The target is a bacterial addiction module toxin of the HicA family.

Target sequence: MAKHPNKHIRQAIEYAEQNGWTFVKAGPRSHLFGRLYCPRRDPDGHIFGVQSTPRVPENHARDIRRAVDRCEHPTE

Starting antibody Fv, each chain numbered sequentially: VH: QVQLVQSGAEVKKPGASVKVSCKAFGYTFTDHYIHWVRQAPGQGLEWVGWINPKSGETNYAQKFQGRVTMTRDTSISTAYMELSRLRSDDTAVYYCARAKQEFAILVIWGQGTMVTVSS VL: DIQMTQSPSSVSASVGDRVTIACRASESIGKLLNWYQQRPGKAPQLLIYAANLLLSGVPSRFSGSGSGTDFTLTINSLQPEDFATYYCQQDYSSSPTFGGGTKLEIK

All structures and binding outcomes here are computed, not measured.

## Round 1: Three loops

Per the model, tyrosine in place of heavy Val107, arginine in place of light Leu32 and glutamate in place of light Ser93 probably impair recognition severely. Previously, valine met target Asp44, leucine lay against target Val24 and Arg35, and serine's backbone hydrogen-bonded to target Arg29. The variant cannot be placed reliably, so repulsion between the new arginine and target Arg35 is only a guess. The starting design remains the parent sequence.

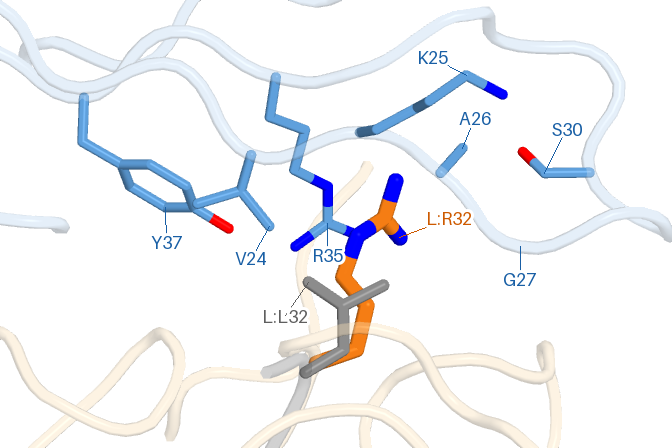
Arginine in place of light Leu32 near target Val24 and Arg35, with the old side chain gray, the new orange and the target blue. Each close-up shows one of several predicted models, with close polar atoms joined by dashes; the text goes by what most predictions agree on, which may be fewer bonds.

## Round 2: Heavy 105

Valine in place of heavy Ile105 yields a large predicted affinity gain. Isoleucine rested on target Tyr37 and Pro43, whereas valine only grazes target Ile47. Contacts with target Asp44 disappear, while heavy Arg98 gains a hydrogen bond to the target backbone at Pro43, and heavy Lys100 at Asp42 and Gly45. Losing one carbon seems to let the loop settle differently. This becomes the parent sequence.

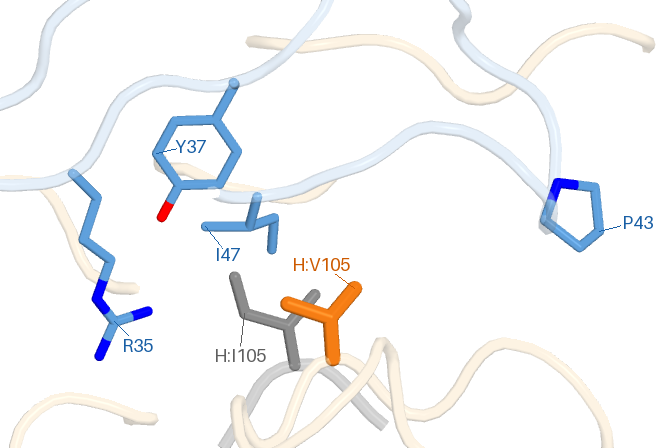
Valine in place of heavy Ile105, with target Tyr37, Pro43 and Ile47.

## Round 3: Heavy 100 and 101, light 52

With leucine in place of heavy Lys100, glycine in place of heavy Gln101 and serine in place of light Asn52, predicted binding is essentially unaffected. Leucine trades lysine's hydrogen bonds for contact with target Pro43, and glycine gives up bonds to target His46 and Ile47. Light 52 has no stable contact either way. New packing may offset the losses, but nothing is kept.

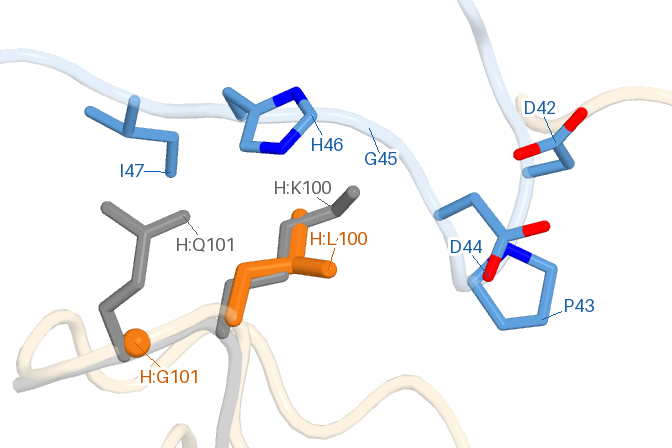
Leucine and glycine in place of heavy Lys100 and Gln101, along target Asp42 to Ile47.

## Round 4: Heavy 100 and 107, light 54

Relative to the parent sequence, glutamine in place of heavy Lys100, tyrosine in place of heavy Val107 and glutamate in place of light Leu54 make a poorer predicted binder. Tyrosine reaches target Asp42, and glutamate's backbone bonds to target Arg41. However, heavy 100 loses its bond to target Asp42, and heavy Gln101 releases target His46 and Ile47. These mixed contacts single out no cause.

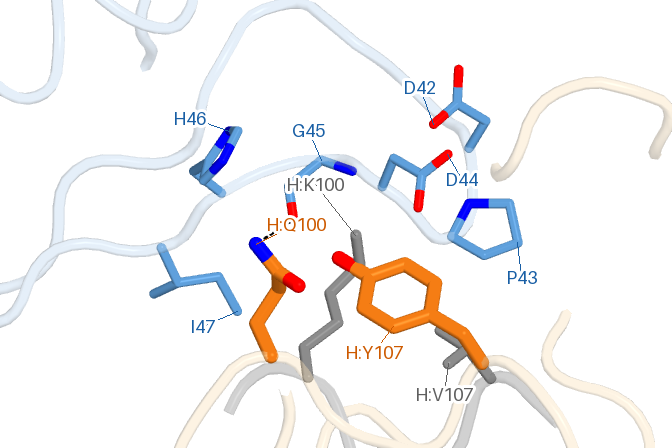
Glutamine and tyrosine in place of heavy Lys100 and Val107, along target Asp42 to Ile47.

## Round 5: Heavy 100, light 31 and 55

Put leucine in place of heavy Lys100, glycine in place of light Lys31 and phenylalanine in place of light Leu55, and recognition is expected to improve. Leucine again swaps hydrogen bonds for packing against target Pro43. Phenylalanine spans target Arg41, Asp42 and Pro43, where its predecessor met only Asp42.

Light Lys31 merely brushed target Val24, but glycine forms a backbone-to-backbone hydrogen bond with target Lys25, and nearby light residues pick up target Ala26 and Pro28. Having no side chain may let it approach more closely. No change earns the credit alone, and all three enter the parent sequence.

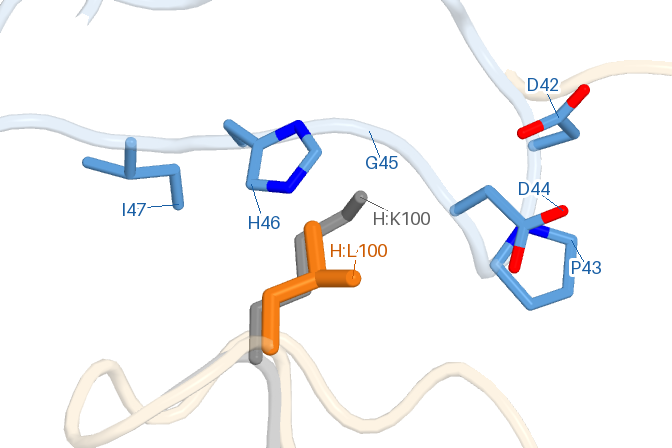
Leucine in place of heavy Lys100, with target Pro43 and Ile47.

## Round 6: Light 56

Per the model, histidine in place of light Ser56 probably leaves recognition intact. Both touch target Asp42 and bond to target Arg41 through the backbone, which needs no particular side chain. Extra packing against that arginine brings no evident benefit, so serine stays.

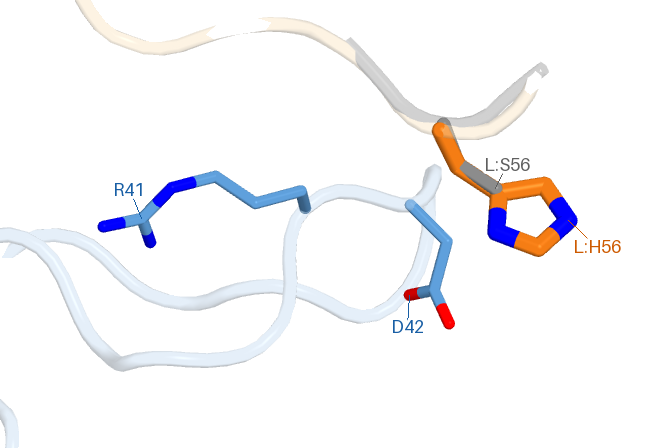
Histidine in place of light Ser56, with target Arg41 and Asp42.

## Round 7: Light 54

Tyrosine in place of light Leu54 yields about the same predicted affinity. Either residue only skims target Arg41, so the ring probably has little to grip. Leucine stays.

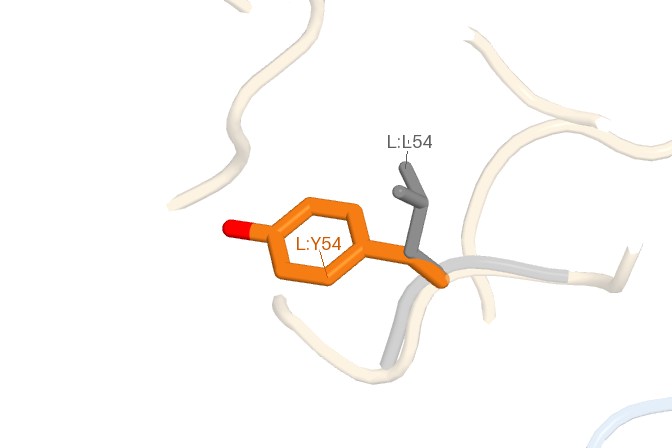
Tyrosine in place of light Leu54, with no target residue close enough to draw.

## Round 8: Heavy 100

With tyrosine in place of heavy Leu100, modelled binding hardly moves. Tyrosine retains target Pro43 and Ile47, adds Gly45 and hydrogen-bonds to the Asp42 backbone. There appears to be room for a ring but no reward, and the change is dropped.

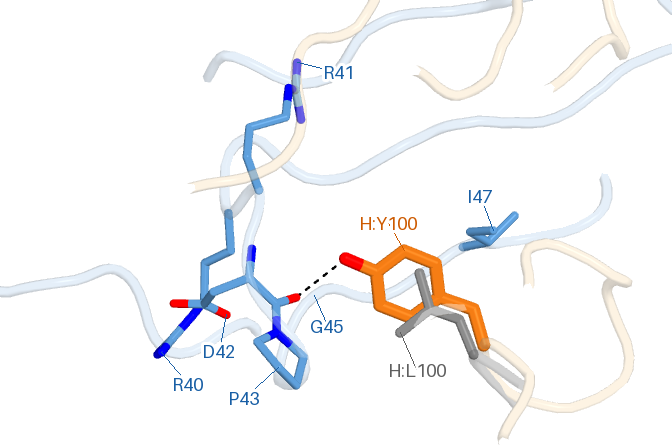
Tyrosine in place of heavy Leu100, with target Asp42, Pro43, Gly45 and Ile47.

## Round 9: Light 91

Relative to the parent sequence, asparagine in place of light Asp91 makes a far poorer predicted binder. Aspartate held target Arg35 through a salt bridge and a backbone hydrogen bond; the variant has no dependable modelled position. Asparagine is similar in size but neutral, which points to the lost charge.

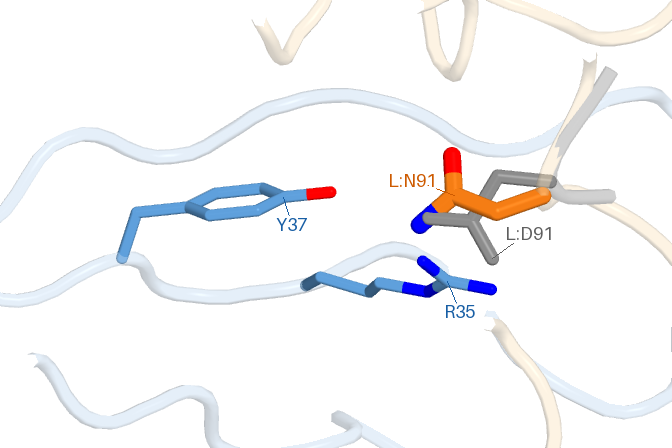
Asparagine in place of light Asp91, overlaid on the parent's pose beside target Arg35 and Tyr37.

## Round 10: Light 56 again

Put asparagine in place of light Ser56, and recognition is expected to continue much as before. The backbone bond to target Arg41 and contact with target Asp42 persist, again suggesting a tolerant position. Serine is retained.

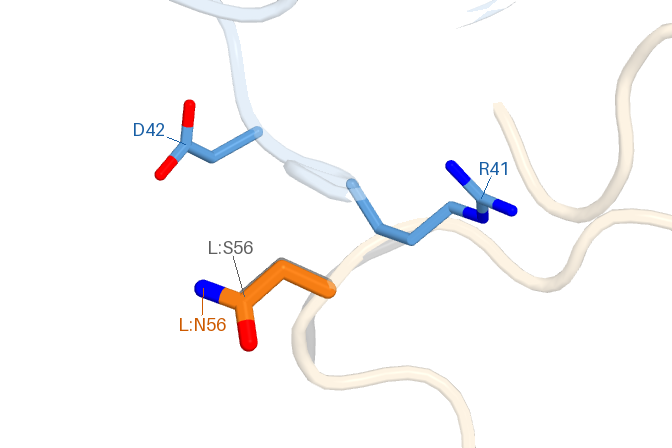
Asparagine in place of light Ser56, with target Arg41 and Asp42.

## Round 11: Light 91 again

Per the model, serine in place of light Asp91 probably impairs recognition sharply. The backbone bond to target Arg35 survives, but the salt bridge does not. Two neutral replacements now imply that polarity cannot substitute for negative charge here.

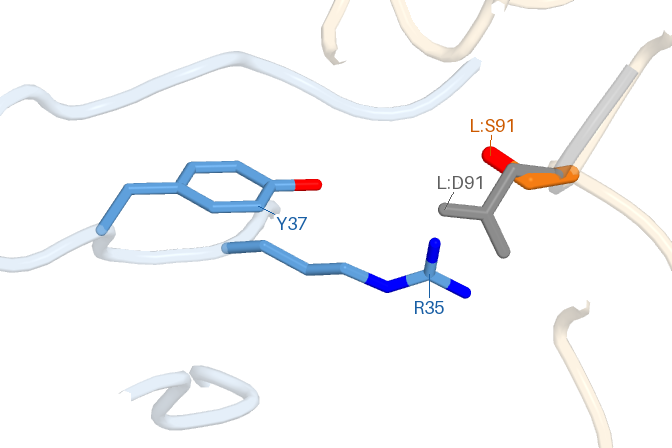
Serine in place of light Asp91, with target Arg35 and Tyr37.

## Round 12: Light 49, 54 and 55

Tryptophan in place of light Tyr49, with glutamate in place of both light Leu54 and Phe55, yields a large predicted affinity loss. Tryptophan still meets target Tyr37 and Arg41 but lacks tyrosine's bond to the target Arg40 backbone. Light 54 remains peripheral, while light Glu55 scarcely reaches the stretch phenylalanine covered. Lost packing, the missing bond and added acid near target Asp42 could all contribute.

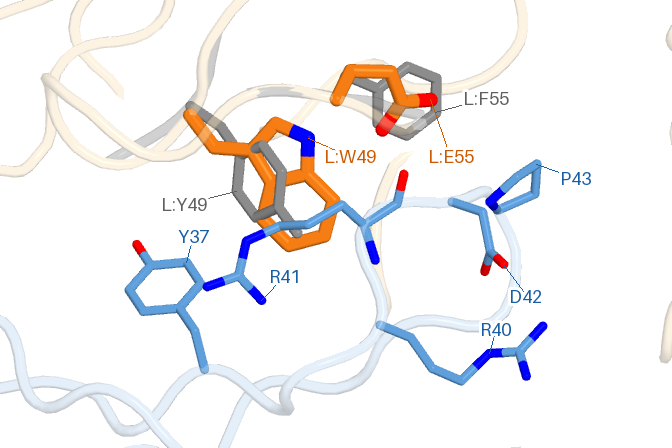
Tryptophan and glutamate in place of light Tyr49 and Phe55, with target Tyr37 and Arg40 to Pro43.

## Round 13: Heavy 101 and 105, light 27

With tyrosine in place of heavy Gln101, tryptophan in place of heavy Val105 and glutamine in place of light Glu27, predicted binding is much worse. Tyrosine forfeits the bond to target Ile47's backbone, and light 27 loses a faint contact with target Arg29. Tryptophan presses against target Gly45 and Ile47, while other residues lose contacts with target Tyr37, Arg40 and Pro43. Its bulk may unseat the interface, though it is not tested alone.

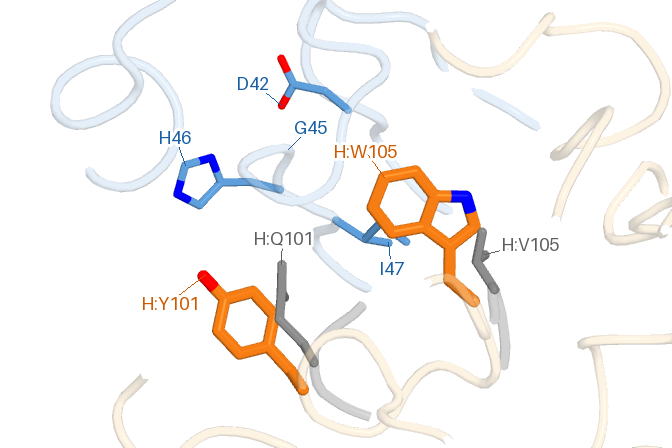
Tyrosine and tryptophan in place of heavy Gln101 and Val105, with target Gly45, His46 and Ile47.

## Round 14: Heavy 100 and 108, light 50

Relative to the parent sequence, glutamate in place of heavy Leu100, phenylalanine in place of heavy Ile108 and tyrosine in place of light Ala50 make a far weaker predicted binder. Leucine and isoleucine lay against target Pro43, and alanine against target Tyr37. No trustworthy arrangement emerges, so crowding by the rings or repulsion from target Asp42 remains conjecture.

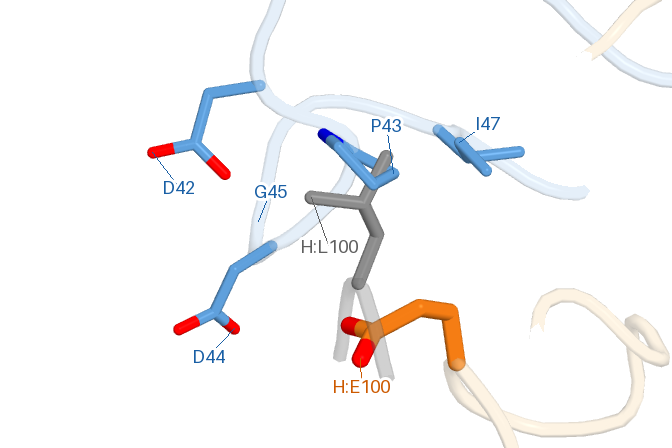
Glutamate in place of heavy Leu100, with target Asp42, Pro43 and Ile47.

## Round 15: Heavy 105, light 31 and 55

Put isoleucine in place of heavy Val105, lysine in place of light Gly31 and leucine in place of light Phe55, and recognition is expected to deteriorate. All three restore starting residues. Isoleucine makes only glancing contacts, lysine loses the bond to target Lys25, and leucine keeps only target Asp42. Heavy Leu100 alone apparently cannot sustain the earlier gains.

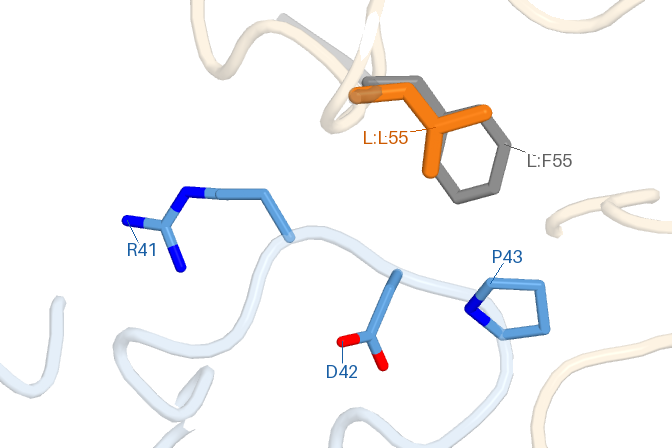
Leucine in place of light Phe55, with target Arg41, Asp42 and Pro43.

## Round 16: Heavy 108

Per the model, glutamine in place of heavy Ile108 probably preserves recognition. Both rest against target Pro43, suggesting this contact does not require a hydrophobic residue. Isoleucine stays.

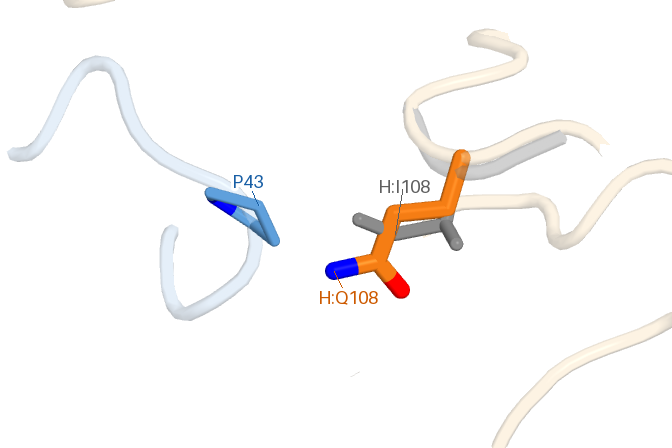
Glutamine in place of heavy Ile108, beside target Pro43.

## Round 17: Light 53

Arginine in place of light Leu53 leaves predicted affinity roughly level. It keeps leucine's packing against target Tyr37 and Arg41 and adds hydrogen bonds to target Thr22 and the Cys38 backbone. Repulsion from target Arg41 may cancel that benefit. The change is not kept.

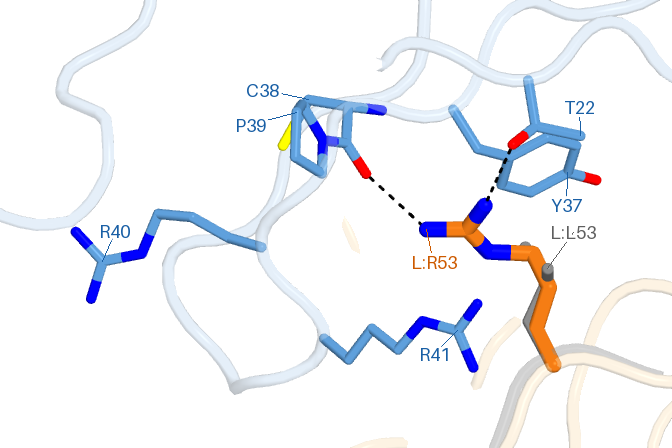
Arginine in place of light Leu53, with target Thr22, Tyr37, Cys38 and Arg41.

## Round 18: Light 32, 56 and 92

With arginine in place of both light Leu32 and Ser56, and phenylalanine in place of light Tyr92, computed binding is far worse. Light Arg32 loses target Val24 and Ala26 and sets a positive charge beside target Arg35. Phenylalanine loses bonds to the target backbone at Arg29 and Ser30, and light Gly31 releases target Lys25. Light Arg56 keeps its backbone bond, making the other two changes likelier causes.

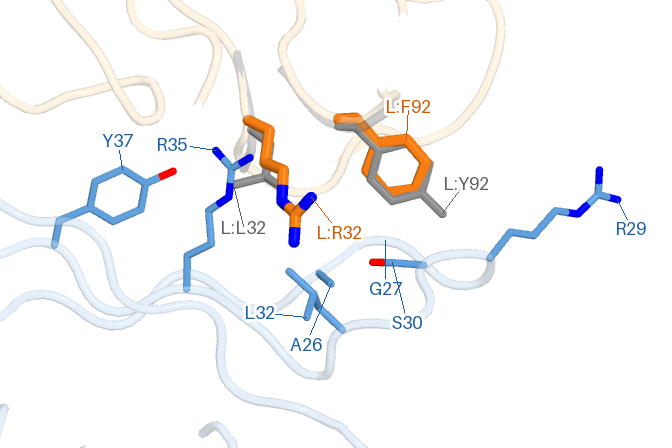
Phenylalanine and arginine in place of light Tyr92 and Leu32, with target Ala26, Arg29, Ser30 and Arg35.

## What this target wants

The best design comes from round 5 and is predicted to bind far better than the start. It carries heavy Leu100 and Val105 with light Gly31 and Phe55.

Final sequence: VH: QVQLVQSGAEVKKPGASVKVSCKAFGYTFTDHYIHWVRQAPGQGLEWVGWINPKSGETNYAQKFQGRVTMTRDTSISTAYMELSRLRSDDTAVYYCARALQEFAVLVIWGQGTMVTVSS VL: DIQMTQSPSSVSASVGDRVTIACRASESIGGLLNWYQQRPGKAPQLLIYAANLLFSGVPSRFSGSGSGTDFTLTINSLQPEDFATYYCQQDYSSSPTFGGGTKLEIK

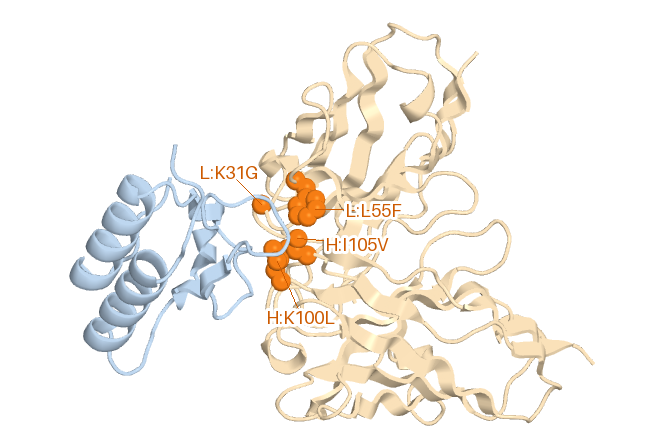
The final complex, with the target pale blue, the binder pale orange and changed side chains as orange spheres.

The predictions most clearly favor negatively charged aspartate at light 91, facing target Arg35, and compact valine at heavy 105. As a group, they also favor glycine at light 31 beside target Lys25, phenylalanine at light 55 across target Arg41 to Pro43, and leucine at heavy 100, where tyrosine serves equally well.

Combined changes suggest keeping light 32 hydrophobic, light 50 small, and hydrogen-bonding tyrosines at light 49 and 92. Heavy Arg98 and Phe103 also support the modelled interface, though neither is varied. Light 53, 54 and 56 and heavy 108 tolerate the single changes tried.

Above all, the predictions argue against neutralizing light Asp91. Less certainly, they discourage arginine at light 32, a bulky residue at heavy 105, and acids at heavy 100 or light 55, close to target Asp42.